# Nanobody swaps against a Nitrincola exonuclease domain

The target is an exonuclease domain-containing protein from Nitrincola.

Target sequence: MLIIDIEASGLHPDHSYPIEVGIYNAAKPDSSFSFLIQPHADWSYWDECAEEIHGISRTDLETDGITIETACDRLNHYIRLHSPEQPSVISDAPDFDFMWLRCLFNAAGQRMQFKVAGIDSVLEASRQATLFGELERQEMPHRALADARIIGEILQGYLIQR

Starting nanobody, numbered sequentially along the chain: QVQLVESGGGLVQPGGSLRLSCAASGFTFSSYIMTWVRQAPGKGPEWIATITTRGITYYADSTKGRFTISRDNAKNTLYLQMTSLKPEDTALYYCARGSRPHSFKGLFAYRGPGTQVTVSS

Computed backbone of the complex, before any changes:
């Protein structure tokens, strides 16, 4: 089970772009990873309110970020390797994570070789409200891998029961 | 359980105004970023406006300058003030809550049944 979380340059769905991606692998937690993304030249939108939440500066992206091409290659390779039958990742916000992934893959000129699924794909509706209530009570660090780990550990606890 | 109930829709002439309300219950309203979305017949959902927990607002280009999003945390209510309405504003309007508190994610995770706005002469 692979959990994805993404931090973005801001809220605006038409102008925001991904800045950090994290993958939590519940079956192999030590193989989980995250990276910052060096912005594409056309990626100029920056929301200071979002920066206050995630704590990632534009300088951090330039200094420590990987290229958009490397980010796409790594995601496609890792997800196909660890989810070979139907390559997919699970998100608690699949519409937004998919939107930001499409932004990344379009900018790199690469095809996204996996699907983004919601929690509804793996958890029955009667238990989803309880899970989202538990997530509401978490102190999320607002960093991609740390948030993905919290989501994944909670979700795995529900799936192991029964 | 999360409930969102929209009201204030109706039939209005072009150039007119409406104020939509969204009553929220079943969650800590003040902790969530709130959004208005509309869906015209035969079209996909269109993001309209978002307001953060601290009252910072964001607008789609199609409605910027004509629509105003606001919130009253004491009343657990979200508002959309619409002015200079056009026939292309005709749609079912939903309020929506994000998937996580204090998060820019999942603006459509929970939504109400919507309120119909029809702009016609």
């Amino acid at each position: 089970m692979l959990i994805i979380d993404i931090e973005a340059s801001g809220l605006h769905p038409d102008h925001s772009y991904p800045i950090e991606v994290g993958i939590y692998n519940a079956a192999k937690p030590d193989s989980s990873f995250s990276f910052l993304i060096q912005p594409h030249a056309d990626w100029s939108y920056w929301d200071e309110c979002a920066e206050e939440i995630h704590g990632i500066s534009r300088t951090d992206l330039e200094t420590d970020g990987i290229t958009i091409e490397t980010a796409c290659d790594r995601l496609n390779h890792y997800i196909r390797l660890h989810s070979p039958e139907q390559p997919s990742v699970i998100s608690d916000a699949p519409d937004f994570d998919f939107m930001w992934l499409r932004c990344l893959f379009n900018a790199a000129g690469q095809r996204m070789q996996f699907k983004v699924a919601g929690i509804d794909s793996v958890l029955e509706a009667s238990r989803q409200a309880t899970l989202f209530g538990e997530l509401e009570r978490q102190e999320m660090p607002h960093r991609a891998l740390a948030d993905a780990r919290i989501i994944g550990e909670i979700l795995q606890g529900y799936l192991i029961q029964r | 359980q999360v409930q969102l109930v929209e009201s204030g829709g109706g039939l209005v002439q072009p150039g007119g105004s409406l104020r939509l309300s969204c009553a929220a219950s079943g969650f800590t309203f003040s902790s969530y970023i709130m959004t208005w979305v509309r869906q015209a017949p035969g079209k996909g959902p269109e993001w309209i406006a978002t307001i953060t927990t601290r009252g910072i607002t964001y607008y789609a280009d199609s409605t910027k300058g004509r629509f105003t999003i606001s919130r009253d945390n004491a009343k657990n209510t979200l508002y959309l003030q619409m002015t200079s309405l056009k026939p292309e504003d005709t749609a079912l309007y939903y309020c929506a809550r994000g998937s996580r508190p204090h998060s820019f994610k999942g603006l459509f995770a929970y939504r109400g049944p919507g309120t119909q706005v029809t702009v016609s002469s």

All structures and binding changes here are computational predictions, not experimental observations.

## Candidate 1

Problem: In the binder's CDR3, S99 grazes target D92, A93 and F132, while F104 rests against target L11, C49, A50 and I53. Would predicted binding be better or worse after S99->T and F104->P?

Solution: Better, and this becomes the working design. T99 remains peripheral and P104 keeps only target L11. Contacts don't explain the gain, though proline may stiffen the loop.

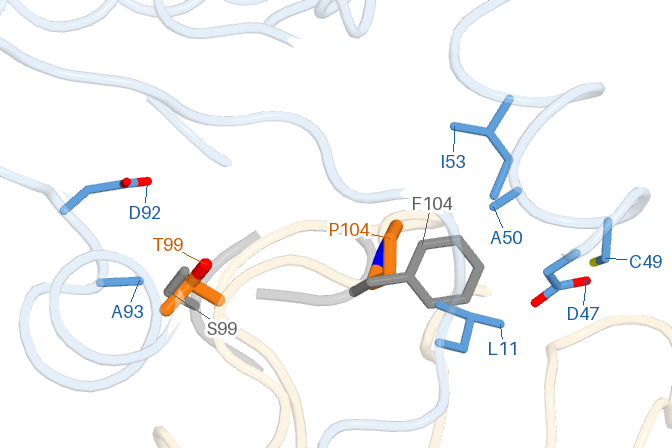
S99->T and F104->P, old side chains gray and new orange, with target L11, I53 and D92 in blue. Here and below, any dashes link polar atoms that lie close in one sampled model; the discussion ignores those that don't recur across predictions.

## Candidate 2

Problem: CDR3's R100 forms salt bridges with target D5, D92 and D147. Does R100->H leave the target more firmly bound in the model?

Solution: No, less firmly, so R100 stays. The candidate has no reliable pose. Shorter, mostly neutral histidine probably suits this acidic cluster poorly.

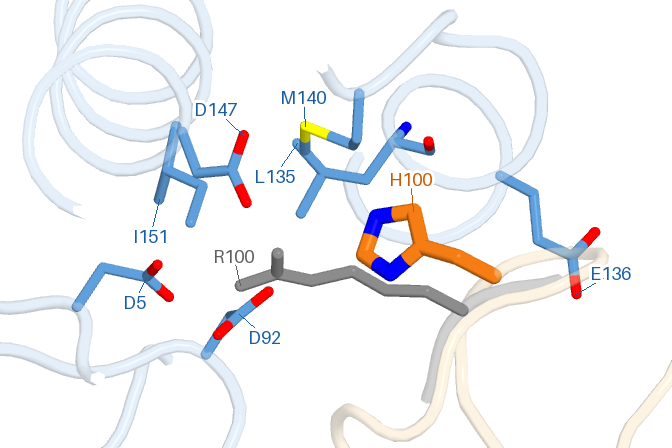
R100->H with target D5, D92 and D147.

## Candidate 3

Problem: CDR1's F27 makes no lasting contact, while R100 bridges the three target aspartates. Do F27->L and R100->F improve predicted recognition?

Solution: No, it worsens sharply, and neither is kept. The binding geometry is uncertain. A nonpolar ring among acids is a plausible cause, but L27 may contribute.

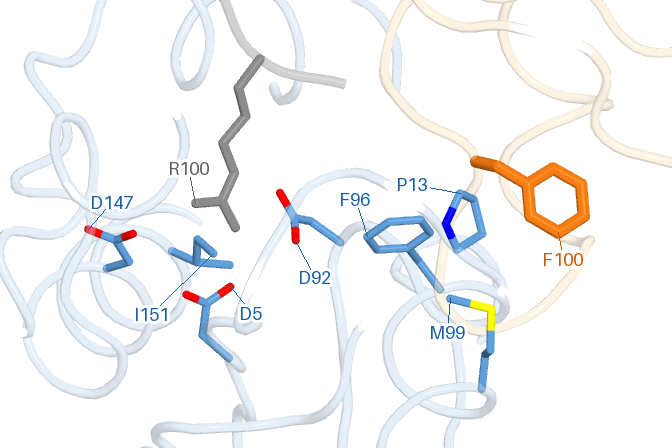
R100->F, superimposed on the earlier pose, with target D5, D92 and D147.

## Candidate 4

Problem: Binder S103 brushes target H142, and R100 pairs with the aspartates. Is R100->H with S103->E a predicted improvement on the working design?

Solution: No, it is a large step backward and is dropped. No dependable pose emerges. It fares worse than H100 alone, suggesting that added negative charge is unwelcome near this acidic surface.

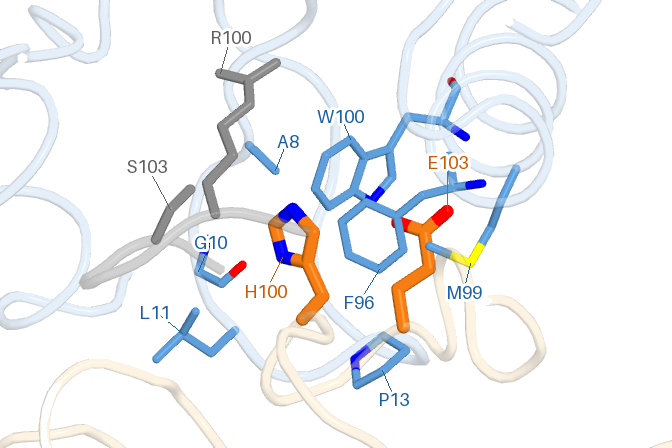
R100->H and S103->E, overlaid on the earlier pose, with target L11, F96 and W100.

## Candidate 5

Problem: CDR1's I33 just reaches target L11, and CDR3's L107 lies against target F96. Say whether I33->F and L107->A leave modelled binding better or worse.

Solution: Better, and both carry forward. F33 meets target L11 and I53, A107 retains target F96, and framework W47 gains target L11, F96 and M99. Improved hydrophobic fit may outweigh the packing that binder Y32 and P101 lose at target E136.

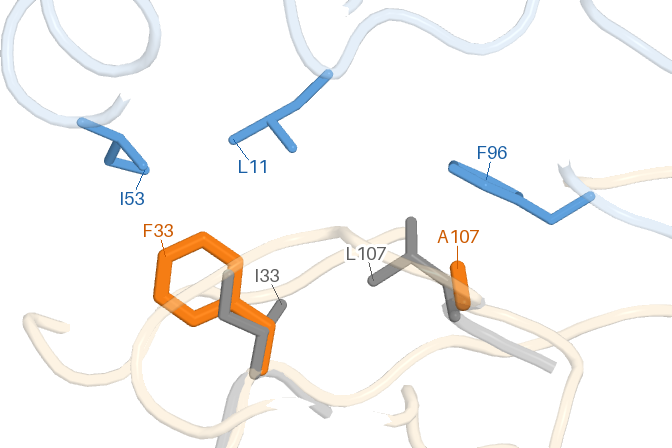
I33->F and L107->A with target L11, I53 and F96.

## Candidate 6

Problem: Binder T99 skims target D92, A93 and E136. Will the target be bound less tightly after T99->R?

Solution: No, about equally tightly by prediction, so T99 stays. R99 hydrogen-bonds to the backbone of target D92 and contacts target F132. Binder K105 trades a salt bridge to target E7 for one to D97, and the gains and losses may cancel.

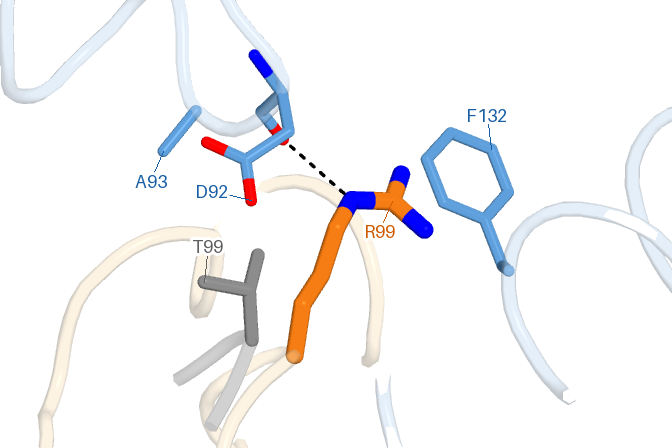
T99->R with target D92, A93 and F132.

## Candidate 7

Problem: Besides bridging the aspartates, binder R100 leans on target M140. Would predicted binding be better or worse after R100->Q?

Solution: Neither, it should be similar, and R100 stays. Q100 keeps only target M140, but binder K105 picks up a salt bridge to target D147, perhaps compensating.

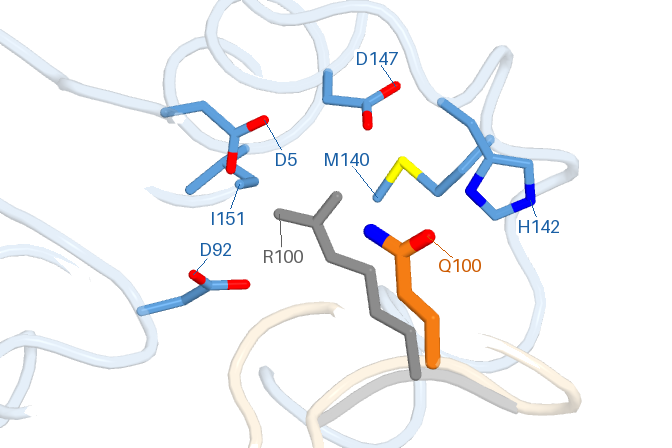
R100->Q with target D92, M140 and D147.

## Candidate 8

Problem: The backbone of CDR2's Y59 hydrogen-bonds to target H12, and R100 holds the aspartates. Do Y59->M and R100->N give a firmer predicted grip?

Solution: No, a looser one, so both are set aside. M59 preserves the backbone bond, while N100 keeps only target M140. Lost salt bridges, with no replacement from binder K105, are the likelier cause.

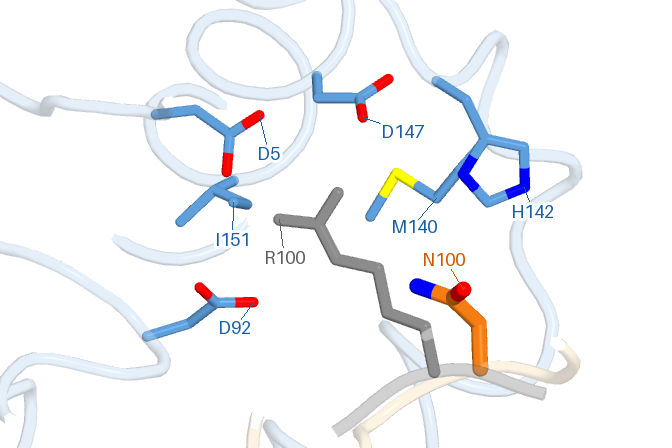
R100->N with target D5, D92, M140 and D147.

## Candidate 9

Problem: Binder R100 occupies the acidic cluster, and S103 grazes target H142. Do R100->Y and S103->G confer better recognition?

Solution: No, predicted recognition is far worse, and the working design stands. Y100 hydrogen-bonds to target D92 and touches target L135, while G103 has no stable contact. The ring probably cannot replace the charge pairing, and glycine may loosen the loop.

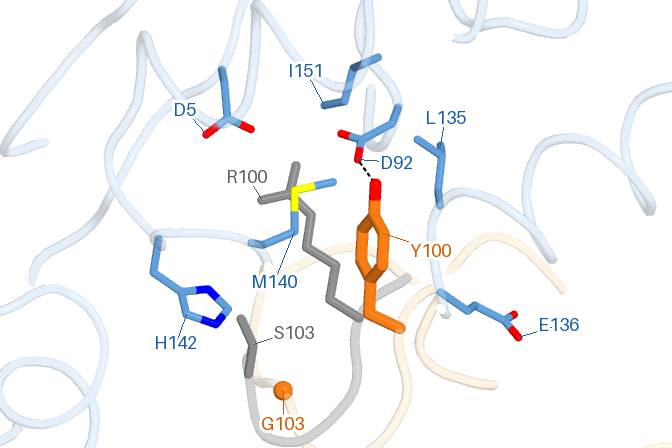
R100->Y and S103->G with target D92, L135 and H142.

## Candidate 10

Problem: CDR3's Y110 hydrogen-bonds to target E136. Is Y110->M an improvement for binding?

Solution: Yes, a predicted improvement, and it is kept. M110 makes no persistent contact, but binder T99 gains a hydrogen bond to target D92 and packing with target F132, and binder P101 regains target E136. The benefit seems indirect, perhaps from the loop resettling.

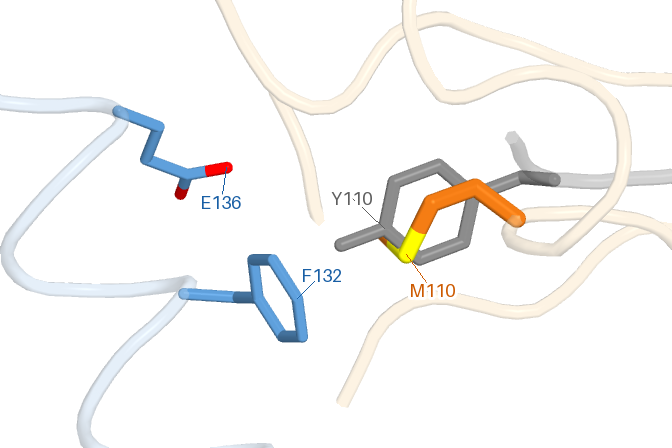
Y110->M with target F132 and E136.

## Candidate 11

Problem: CDR3's K105 forms salt bridges with target D5 and D97 and hydrogen-bonds to the target's I6 backbone. Binder F108 covers target D95 and F96. Do K105->Y and F108->W leave predicted binding better or worse?

Solution: Much worse, and neither is kept. Y105 contacts target E7, W100 and the A8 backbone, while W108 loses target F96. The missing positive charge probably matters, though neither swap is tested alone.

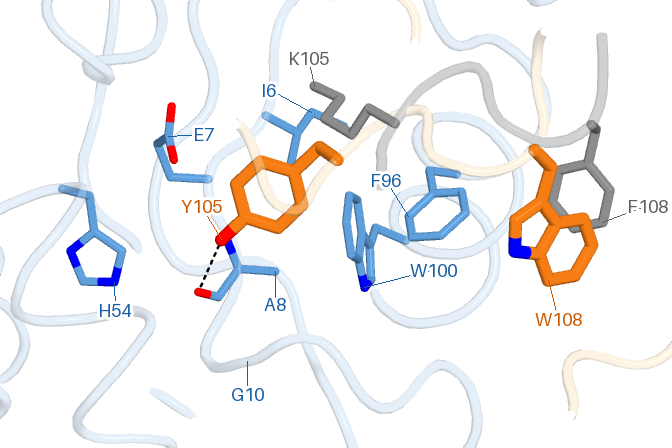
K105->Y and F108->W with target E7, A8, F96 and W100.

## Candidate 12

Problem: Binder P104 sits against target L11 and F96, and K105 pairs with target D5 and D97. Will the target be held less tightly after P104->I and K105->Y?

Solution: Yes, far less tightly in the model, so both are dropped. With no trustworthy pose, lost charge and a floppier loop are only possible explanations.

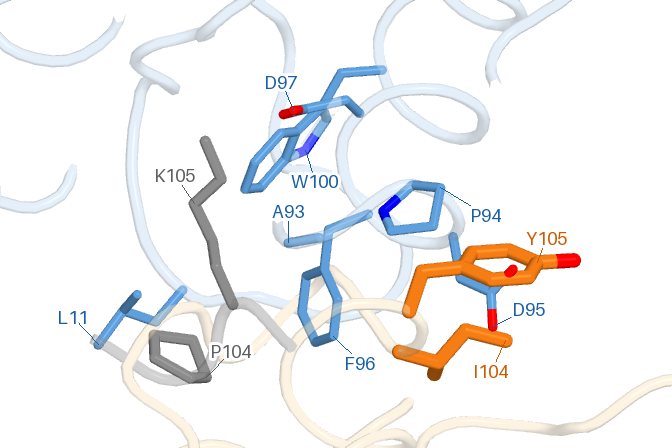
P104->I and K105->Y, placed on the earlier pose, with target L11, F96 and D97.

## Candidate 13

Problem: CDR1's Y32 packs against and hydrogen-bonds to target E136, while R100 engages the aspartates. Would binding be better or worse after Y32->N and R100->T?

Solution: Far worse, the model predicts, and the working design is unchanged. The pose is unresolved, but both shorter side chains may fail to reach their partners.

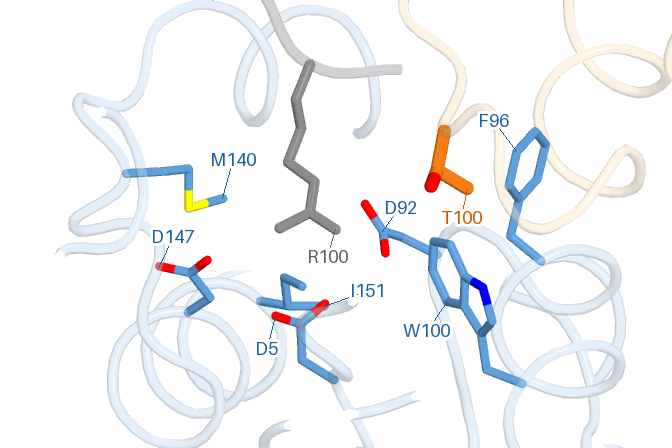
R100->T, overlaid on the earlier pose, with target D5, D92 and D147.

## Candidate 14

Problem: Binder Y32 hydrogen-bonds to target E136, and CDR3's A109 has no regular partner. Do Y32->F and A109->V leave the target more firmly bound?

Solution: Yes, more firmly by prediction, and both join the working design. F32 still rests on target E136 without the hydrogen bond. Binder V109 and M110 reach target F132, and R100 adds target L135, so broader hydrophobic contact may explain the gain.

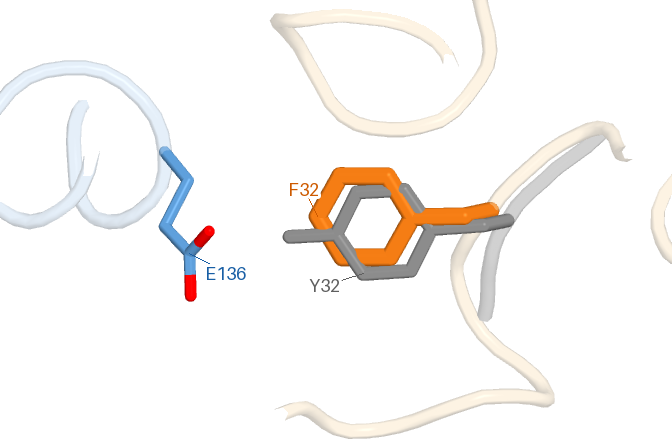
Y32->F with target E136.

## Candidate 15

Problem: Binder P104 touches target L11, and A107 touches target F96. Do P104->I and A107->G improve computed recognition?

Solution: No, it deteriorates greatly, and neither stays. The binder cannot be placed reliably. Removing proline while adding glycine may leave CDR3 too flexible.

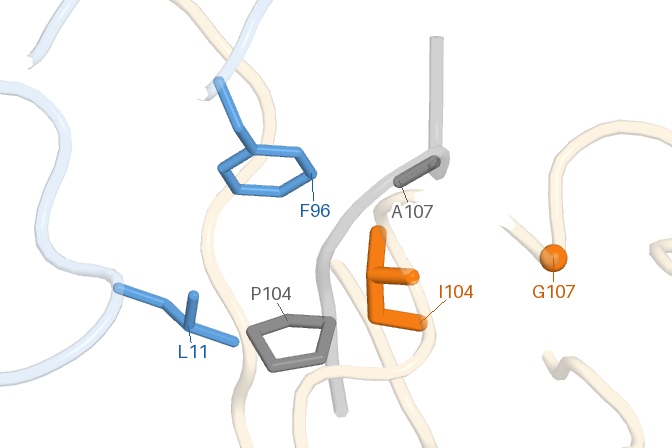
P104->I and A107->G with target L11 and F96.

## Candidate 16

Problem: Binder T99 hydrogen-bonds to target D92, one of R100's three acidic partners. Is T99->D with R100->T a predicted improvement?

Solution: No, it is a major setback and is discarded. No convincing pose results. Adding an acid while removing a positive charge probably invites repulsion from the target.

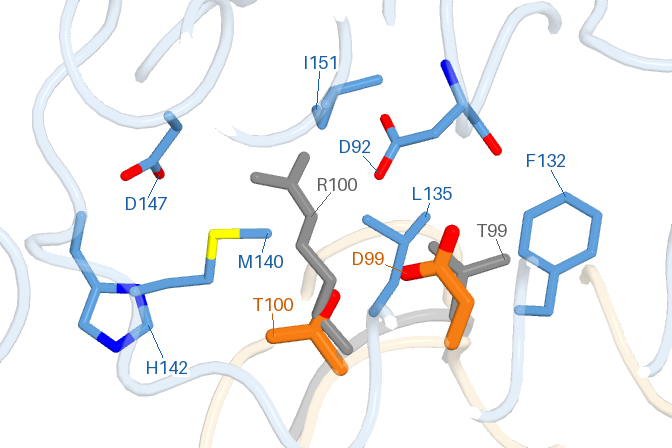
T99->D and R100->T with target D92, F132 and D147.

## Candidate 17

Problem: CDR2's Y58 contacts target L11 and hydrogen-bonds to target D47, while binder F108 lies on target D95 and F96. Say whether Y58->K and F108->D leave predicted binding better or worse.

Solution: Far worse, so the working design stands. K58 keeps target L11 and forms a salt bridge with target D47, but D108 puts a negative charge beside target D95. Repulsion and the loss of two aromatic rings are plausible causes.

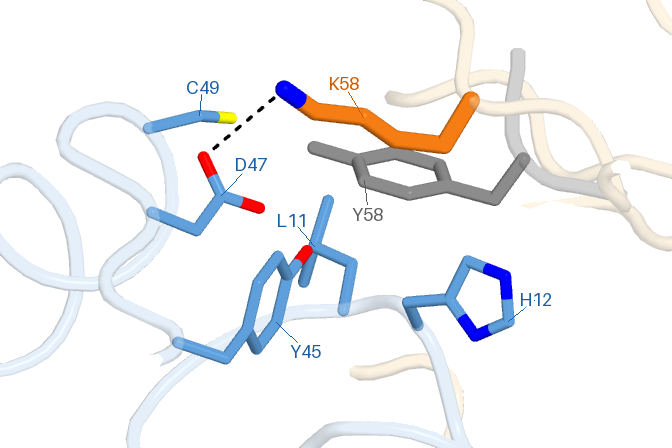
Y58->K with target L11 and D47.

## What this target wants from a binder

Candidate 14 is the best overall, with far better predicted binding than the start and a confidently modelled interface. It carries Y32->F, I33->F, S99->T, F104->P, L107->A, A109->V and Y110->M.

Final sequence: QVQLVESGGGLVQPGGSLRLSCAASGFTFSSFFMTWVRQAPGKGPEWIATITTRGITYYADSTKGRFTISRDNAKNTLYLQMTSLKPEDTALYYCARGTRPHSPKGAFVMRGPGTQVTVSS

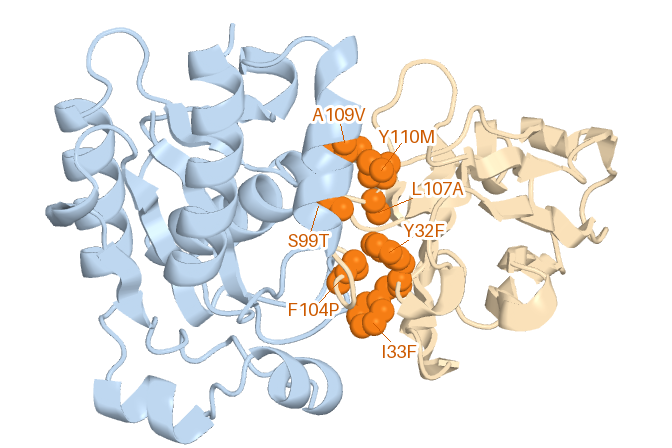
The final complex, target pale blue and binder pale orange, with side chains that differ from the start as orange spheres.

The predictions favor long, positive side chains at binder positions 100 and 105, facing target D5, D92, D97 and D147. Glutamine is the only tested replacement at 100 that holds level, possibly with help from K105.

Around these charges, they favor hydrophobic cover. Binder F33, Y58 and P104 meet target L11, small A107 and aromatic F108 meet target F96, and V109 and M110 meet target F132. Binder T99 adds a hydrogen bond to target D92, while F32 rests on target E136 without needing a hydroxyl. Most of these preferences come from paired swaps, so individual credit is uncertain.

The predictions argue against rings or short side chains at binder position 100, tyrosine at 105, acids at 99, 103 or 108, and swaps likely to loosen CDR3 around P104.